# A nanobody against L-ornithine N(alpha)-acyltransferase

The site on this Roseobacteraceae L-ornithine N(alpha)-acyltransferase combines an alanine-rich helix with larger hydrophobic side chains and scattered arginines. A binder has to cover the nonpolar surface closely without burying those charges unpaired. Nothing here has been measured: every structure and outcome is a computed prediction.

Target sequence: MLAVAPSFALRYARGADDLAAVQRLRYEVFAAELGAAGPGVCHVAQREADAFDPHASHLMLEDIAGERPHLAGVYRIMDRAQASAAGGFSSAAEFDLGPLIDSGRPLLELGRSCLRPAYRGGRAMHVLWAGLAAHIRTTGAEVLFGAASFAGTDPDALSAPLQMLMADHLAPVDLRTRAWGAGAVRVTPAGPGDRKAAMRATPPLIKAYLRIGGVVGQDAYVDRHFGTTDVCMILDVTTLPPQVAAQYGRRGDLGR

Starting nanobody: QVQLQESGGGLVQAGGSLRLSCATSTHINSDYVMAWFRQAPGKEREFVAVLLLFFGLTDYANSVKNRFTISRDNAKNTVYLQMNSLKPEDTAVYYCAALDLSEQDLLRLTPDNWGQGTQVTVSS

Computed backbone of the complex, before any changes:
């Protein structure tokens, strides 16, 4: 029963075979399941890959309950040095990262996260987040960021959650990225008439970031290759509150 | 290595509530993952709840979601499991478990410390 028991191991990809497994899982999720297209998708090799992959760290979540490890999920992460070697951060294609770059702070770009369908809605995502926490602890990263996606390329259909994000969850100026380039769309900040509906329309990953204090950069980017409308999620881990009871239902004087 | 000691188990009627405590031998900080597991007679140990302190994230087994709450009191070096609306199928030995992320190679995220367990019995 995969909803129970610690049967997961998390490790970094090492060597060509691990990277191929990562790229094959990305293909199965992003291309085969979700319909992503573009130059990084190779249907013959059944891989989704880009030029950043050789420079990035790839977290591999493996289910080790059976006779052999089974790759359950992946997460790509890049720090400043890796980004420099790669010619920049991947999300710079969609967002002006100037405020983050100019801050001089230790950065960690997150992307290409995915789980096999059998592992969604259970413990697997929390194990990936625990691995991310360990990585941050080891490297001293302070600001996490990356593209986080709504399904679909029609920003008008997504106006309620996008406007809510700009109105209620916009990053402070010193961390505020902005969508740029051909796919950029302006999002006017406006409180939704029905905040509950706007939150229901917000993807689980974005909601998870918001819950722990994540904020968004300004505007959105339509990625026609992946079929998504992206926002830049930003999380400053140095401002996470001590966990005394704020998240556990203890209400008194500790609120949110 | 952190030492873990559970307490607060006992006999309770169905529909009742109980709070388990897990005392830790040292301060638990943001580098810890804390969890509760349970084992009913003749069954495998199963996951109940997890607290990832670094991000303040919690999760629960589907069978206990909305009835159980994991929390901690940092000042008392204690992790809690508040169990409400208890059912006979919640009868088990409950174990506290810990993983110290600061002492792990990133290669393993399996609890490496367990308490002795505390019995919870829910009568119908």
């Amino acid at each position: 029963m995969l909803a129970v028991a610690p049967s997961f191991a998390l490790r970094y990809a090492r060597g060509a075979d691990d990277l191929a497994a990562v790229q094959r899982l990305r293909y199965e999720v992003f291309a085969a399941e979700l319909g992503a297209a573009g130059p990084g998708v190779c249907h013959v090799a059944q891989r989704e890959a880009d030029a950043f992959d050789p420079h990035a760290s790839h977290l591999m979540l493996e289910d080790i309950a059976g006779e052999r490890p089974h790759l359950a999920g992946v997460y790509r992460i890049m720090d400043r040095a890796q980004a420099s070697a790669a010619g920049g951060f991947s999300s710079a294609a969609e967002f002006d990262l100037g405020p983050l770059i100019d801050s001089g702070r230790p950065l960690l770009e997150l992307g290409r996260s995915c789980l096999r369908p059998a592992y969604r809605g259970g413990r697997a995502m929390h194990v990936l987040w625990a691995g991310l926490a360990a990585h941050i602890r080891t490297t001293g990263a302070e600001v996490l960021f990356g593209a986080a996606s709504f399904a679909g390329t029609d920003p008008d259909a997504l106006s309620a959650p996008l406007q809510m994000l700009m109105a209620d969850h916009l990053a402070p100026v010193d961390l505020r990225t902005r969508a740029w380039g051909a796919g950029a769309v302006r999002v006017t900040p406006a409180g939704p008439g029905d905040r509950k509906a706007a939150m229901r329309a917000t993807p689980p990953l974005i909601k998870a970031y918001l819950r722990i204090g994540g904020v968004v950069g300004q505007d959105a980017y339509v990625d026609r290759h992946f079929g998504t409308t992206d926002v830049c999620m930003i999380l400053d881990v140095t401002t996470l509150p001590p966990q005394v009871a704020a998240q556990y239902g203890r209400r008194g004087d500790l609120g949110r | 290595q952190v030492q873990l000691q559970e307490s607060g188990g006992g006999l309770v009627q169905a529909g009742g509530s109980l709070r388990l405590s897990c005392a830790t031998s040292t301060h638990i900080n943001s580098d810890y993952v804390m969890a509760w597991f349970r084992q009913a007679p003749g069954k495998e140990r199963e996951f109940v709840a997890v607290l990832l302190l670094f991000f303040g994230l919690t999760d629960y087994a589907n069978s206990v979601k909305n009835r159980f709450t994991i929390s901690r009191d940092n000042a008392k070096n204690t992790v809690y499991l508040q169990m409400n609306s208890l059912k006979p199928e919640d009868t088990a030995v409950y174990y506290c478990a810990a993983l110290d992320l600061s002492e792990q190679d990133l290669l393993r995220l399996t609890p490496d410390n367990w308490g002795q367990g505390t019995q919870v019995t829910v009568s119908s």

Numbering is sequential along each chain rather than by an antibody scheme. Each step makes several binder swaps in the parent, the best design so far.

## CDR2 and the target helix

Step 1 makes L52F, D59R, L101S and P111D. Binder Leu52 rests on target Trp129 and Ala130, Asp59 on His126 and Leu101 on Ala134, while Pro111 has no steady partner. Introduced into the parent, the swaps produce a large predicted loss in binding and are dropped. No reliable pose emerges. Phenylalanine may crowd the helix, or arginine may be repelled by target Arg123.

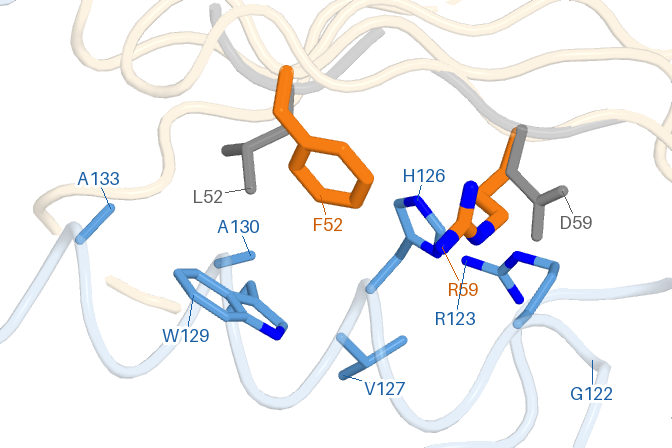
L52F and D59R laid onto the parent's pose near target Arg123, His126 and Trp129, with old side chains gray, new ones orange and target residues blue. These views use one predicted model apiece and draw its polar contacts as dashes; the text counts only contacts that most of the models share.

Step 2 combines F55T, G56P, L107F and R108H. Binder Phe55 sits among target Trp129, Leu132, Ala133, Ile212, Leu235 and Leu240, and Gly56 grazes Gln243, Gln247 and Tyr248. Leu107 hydrogen-bonds to target Leu10, backbone to backbone, and Arg108 is unengaged. With these swaps, the binder is expected to bind far less tightly, so the parent stays. The pose is uncertain, but threonine would probably underfill the hydrophobic pocket, and proline could strain the loop.

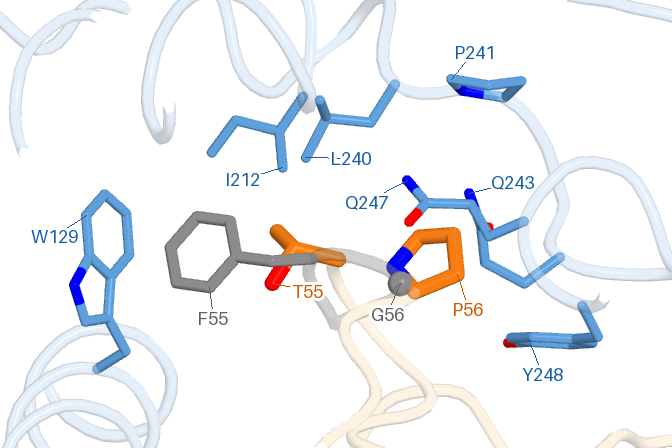
F55T and G56P laid onto the parent's pose near target Trp129, Ile212 and Tyr248.

Step 3 tries F54V, G56W and T110G. Binder Phe54 covers target Ala133, Ile136, Val237 and Leu240, Gly56 lies at the edge of the contact, and Thr110 brushes target Phe8. The change sharply impairs predicted binding and is discarded. With no dependable placement, one can only suspect that valine reaches too little surface or that tryptophan overloads the turn.

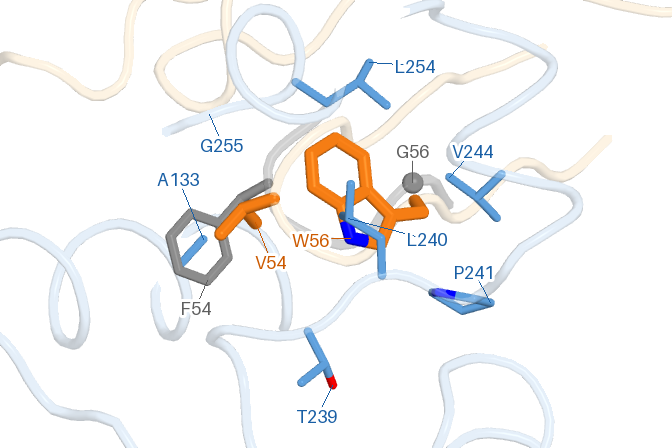
G56W and F54V near target Ala133, Leu240, Pro241 and Val244.

Step 4 brings D31M, L51F, L57G and P111G. Binder Asp31 forms a salt bridge with target Arg137, and Leu57 lies against Trp129 and Ile212. Leu51 and Pro111 make no lasting contact. The set produces a large loss in computed binding and is not kept. The binder finds no settled position, plausibly because a charge pair and a hydrophobic contact disappear together.

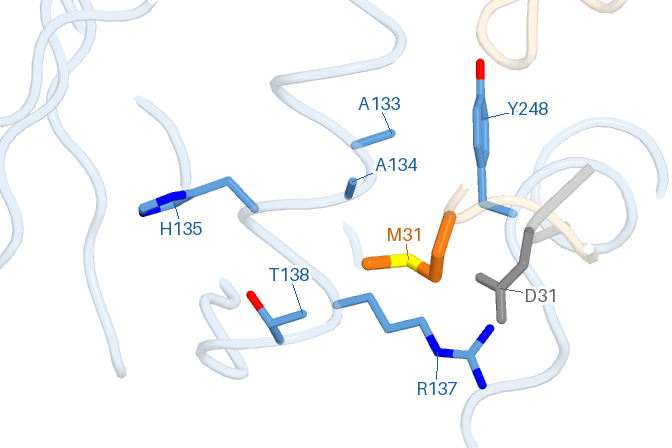
D31M near target Ala134, Arg137 and Thr138.

## CDR3 and the N-terminal strand

Step 5 makes S30G, Q104S and L106V. Of the old residues, only binder Leu106 has steady partners, target Tyr12 and Gly131. The variant is expected to bind about as tightly, and the parent is retained. In a shifted pose, Val106 merely skims target Ala134, while Gly30 and Ser104 stay free. Binder Phe54 gains target Arg137 and Phe55 loses Leu235, so gains and losses may cancel.

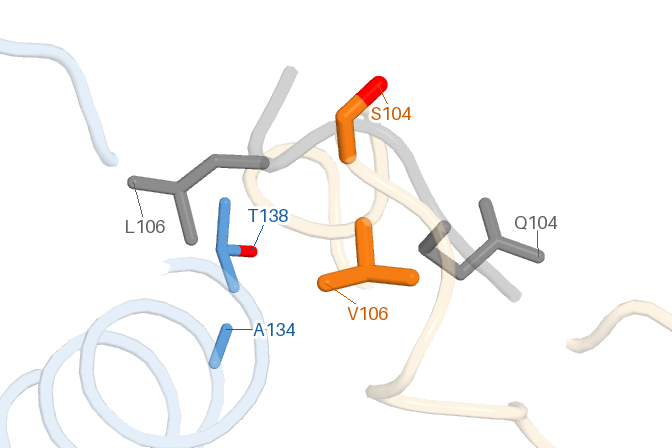
L106V and Q104S near target Ala134 and Thr138, with the old binder laid onto the new pose.

Step 6 introduces E103K, L107E and P111F. Binder Leu107 holds the backbone hydrogen bond to target Leu10, and the other two lack regular contacts. The change boosts predicted binding, and this design becomes the parent. As the pose shifts, Glu107 keeps that bond and also lies against target Arg11. Phe111 grazes target Val4, and Lys103 stays free. Binder Leu106 picks up target Leu10, while Leu109 leaves Val127. An acid plausibly suits this arginine-bearing strand, though no swap is isolated.

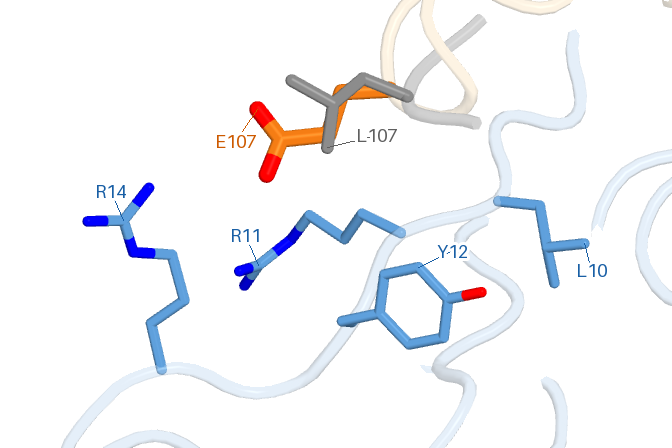
L107E beside target Leu10, Arg11, Tyr12 and Arg14.

## The hydrophobic pocket and its rim

Step 7 combines D31E, V50T, F55L and L101G. Binder Asp31 pairs with target Arg137, Val50 touches His126 and Leu101 touches Ala130. Phe55 fills the pocket, now including Ile136. The swaps produce a large predicted loss in binding and are set aside. No trustworthy pose results. Although glutamate preserves the charge, the other swaps all reduce nonpolar surface, which may be the cost.

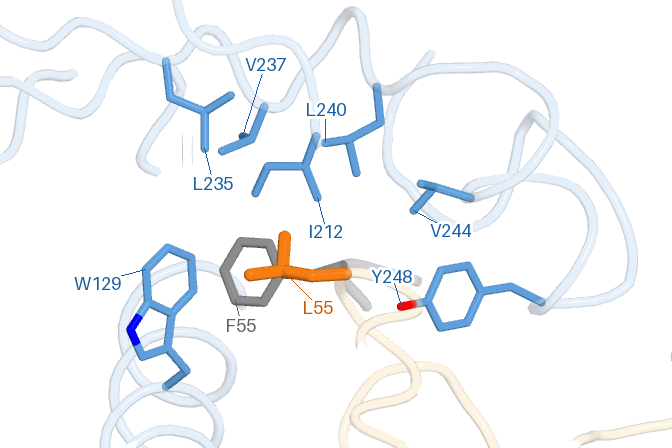
F55L among target Trp129, Ile212 and Leu235.

Step 8 tries F54Y and R108Y. Binder Phe54 meets target Ala133, Ile136, Arg137 and Val237, and Arg108 has no steady partner. With this pair, the binder is expected to bind less tightly, and the parent stands. The pose moves: Tyr54 keeps Ala133 and Ile136 but exchanges the others for Leu240, while Tyr108 reaches target Ala9 and Ile64. A hydroxyl may be awkward on this largely nonpolar rim, and the added contacts evidently do not compensate.

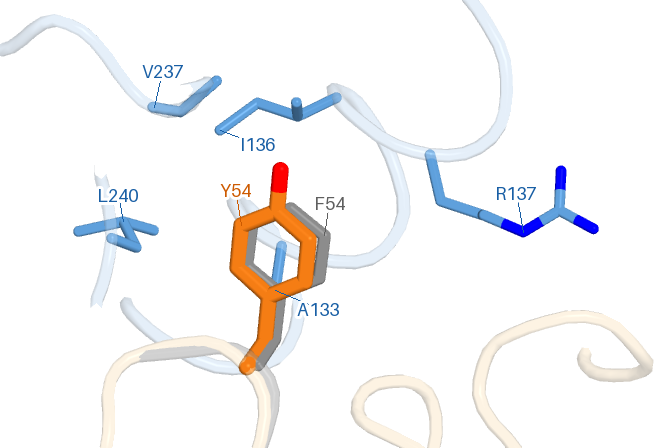
F54Y near target Ala133, Ile136, Arg137 and Leu240.

Step 9 makes D31T, L51M, L101A and T110R. Binder Asp31 bridges to target Arg137, Leu101 rests on Ala130, Thr110 brushes Val4 and Leu51 is unengaged. The change severely impairs computed binding and is dropped. The placement is unreliable, but threonine cannot replace the salt bridge, and alanine probably covers less of the helix.

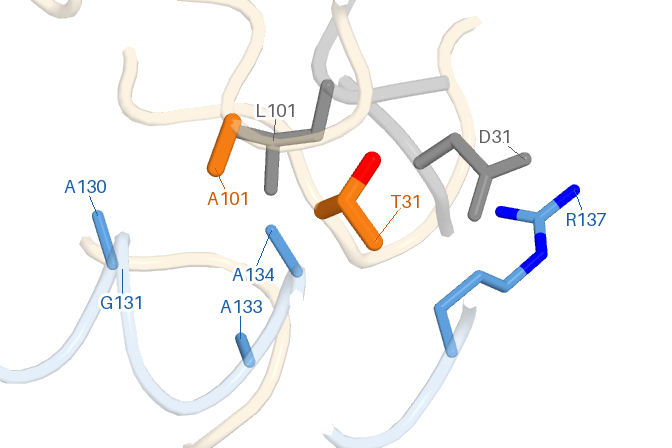
L101A and D31T near target Ala130, Ala134 and Arg137.

Step 10 brings L51F, F55L and E107Y. Binder Leu51 has no steady contact, Phe55 occupies the pocket by target Trp129 and Ile212, and Glu107 meets Leu10 and Arg11. The swaps produce a large predicted loss in binding, leaving the parent in place. No pose is convincing. As in step 7, leucine may fill the pocket less well than a ring, though other swaps accompany it both times.

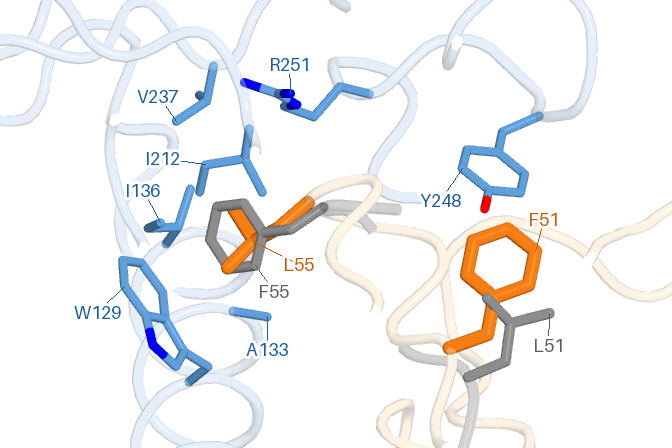
F55L and L51F near target Trp129, Ile136, Ile212 and Tyr248.

## Packing on either side of the helix

Step 11 pairs L57M with L106V. Binder Leu57 lies on target Trp129 and Ile212, and Leu106 on Leu10 and Tyr12. The binder is expected to bind more tightly, and both swaps carry forward. Met57 keeps the same partners. In a shifted pose, Val106 adds target Gly131, Ala134 and His135. Binder Glu107 now touches target Tyr12 and hydrogen-bonds to its backbone, and Thr69 reaches Tyr248. The shorter valine may let CDR3 settle between strand and helix. Step 5 includes it without a gain, so any benefit probably depends on the accompanying residues.

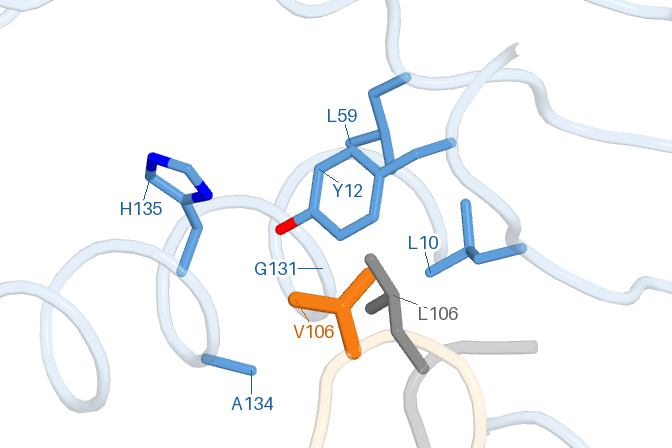
L106V among target Leu10, Tyr12, Gly131, Ala134 and His135.

Step 12 makes L52F and F54Y. Binder Leu52 contacts target His126, Trp129 and Ala130, while Phe54 spans Ala133, Ile136, Arg137, Val237 and Leu240. The change strongly impairs predicted binding and is discarded. As the binder shifts, Phe52 loses Trp129, Tyr54 loses Ile136 and Val237, and Leu101 leaves target Ala134. The larger side chains may hold CDR2 off the helix, consistent with steps 1 and 8.

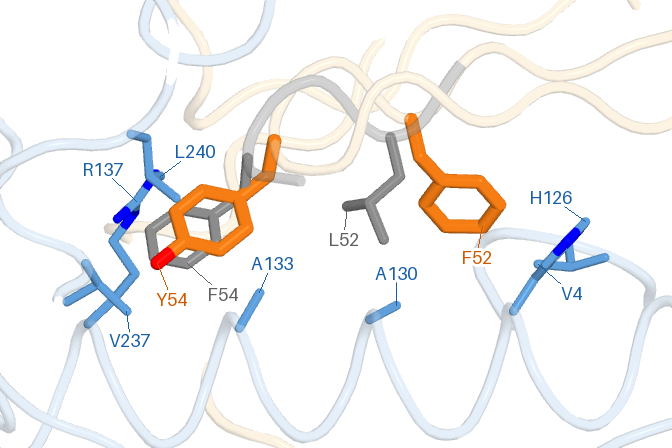
F54Y and L52F near target His126, Ala130, Ala133 and Arg137.

Step 13 combines F54R, M57R, K103R and V106L. Binder Phe54 covers the pocket rim, Met57 lies on target Trp129 and Ile212, Val106 sits between strand and helix, and Lys103 is free. The set produces a large loss in modelled binding and is not kept. No firm pose is found. Placing arginines on hydrophobic surface, one beside target Arg137, is a likely cause.

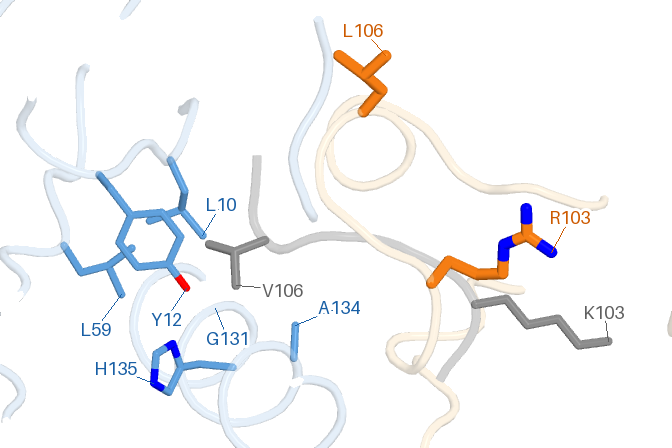
V106L and K103R laid onto the parent's pose near target Leu10, Tyr12 and His135.

## CDR1 and target Arg137

Step 14 introduces S30G, F54L, D105T and R108N. Only binder Phe54 has steady contacts, running along the rim from target Ala133 to Leu240. With these swaps, the binder is expected to bind more tightly, and it becomes the parent. The pose shifts, and the Gly30 backbone hydrogen-bonds to target Arg137. Leu54 keeps just Ala133 and Ile136, while Thr105 and Asn108 stay free.

Elsewhere, binder Phe37, Phe47 and Met57 gain target Ala3, Val4 and His126, respectively. Binder Val50 leaves His126, Thr69 leaves Tyr248, and Asp31 retains its salt bridge without packing on Arg137. A slimmer residue at 54 may help the binder reseat. Glycine makes no such bond in step 5, so the combination probably matters.

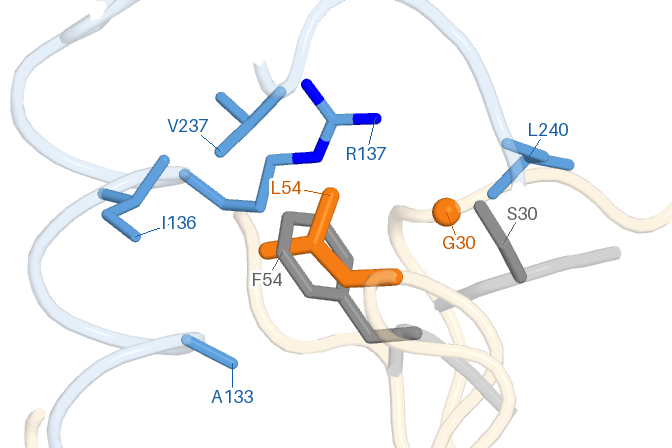
F54L and S30G near target Ala133, Ile136 and Arg137.

Step 15 tries G30N and G56D. Binder Gly30 supplies the backbone bond to target Arg137, and Gly56 skims Pro241, Val244 and Ala245. The change greatly impairs predicted binding and is dropped. Asn30 only brushes Arg137, Val237 and Leu240, and Asp56 rests on target Gln243. Binder Asp59 also loses a salt bridge to target Arg123. The glycines may permit a close approach that these side chains disturb.

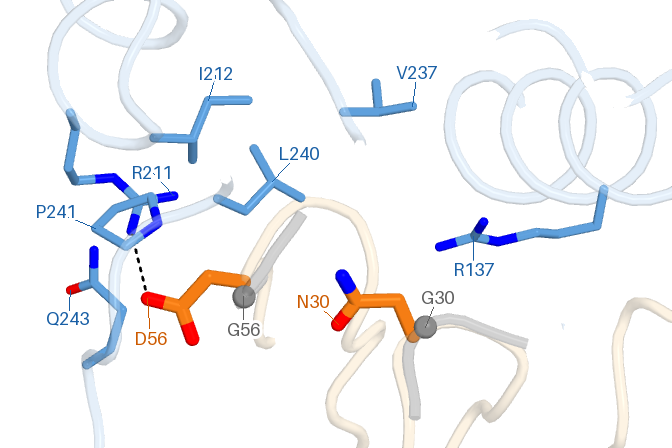
G56D and G30N near target Arg137, Leu240, Pro241 and Gln243.

## What the target asks of a binder

The best design comes from step 14 and is predicted to bind far better than the start, with a confidently modelled interface. It carries S30G, F54L, L57M, E103K, D105T, L106V, L107E, R108N and P111F.

Final nanobody: QVQLQESGGGLVQAGGSLRLSCATSTHINGDYVMAWFRQAPGKEREFVAVLLLLFGMTDYANSVKNRFTISRDNAKNTVYLQMNSLKPEDTAVYYCAALDLSKQTVENLTFDNWGQGTQVTVSS

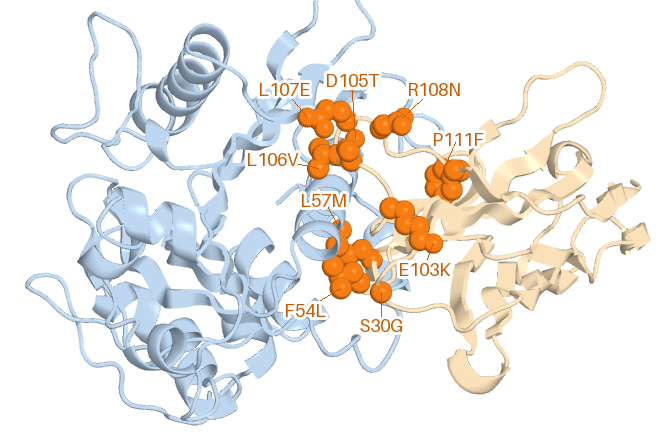
The final complex, with the target pale blue, the binder pale orange and side chains that differ from the start as orange spheres.

The predictions favor a hydrophobic CDR2, with Phe55 in the pocket formed by target Trp129, Leu132, Ile136, Ile212 and Leu235. Around it, binder Leu52, Leu54 and Met57 cover the helix, joined by Leu101 from CDR3. Compact Val106 fits between that helix and target Leu10 and Tyr12, while the binder's framework and Phe111 meet the target's N-terminus.

Acids are favored at the edges, where binder Asp31 pairs with target Arg137, Asp59 with Arg123 and Glu107 with Arg14. Glycine suits binder positions 30 and 56 in this design.

Because swaps always come in groups, the warnings are inferences. The predictions argue against a smaller residue at binder position 55 or 101, phenylalanine at 52, tyrosine at 54, positive charge on the hydrophobic face, and giving up the acids that face the target's arginines.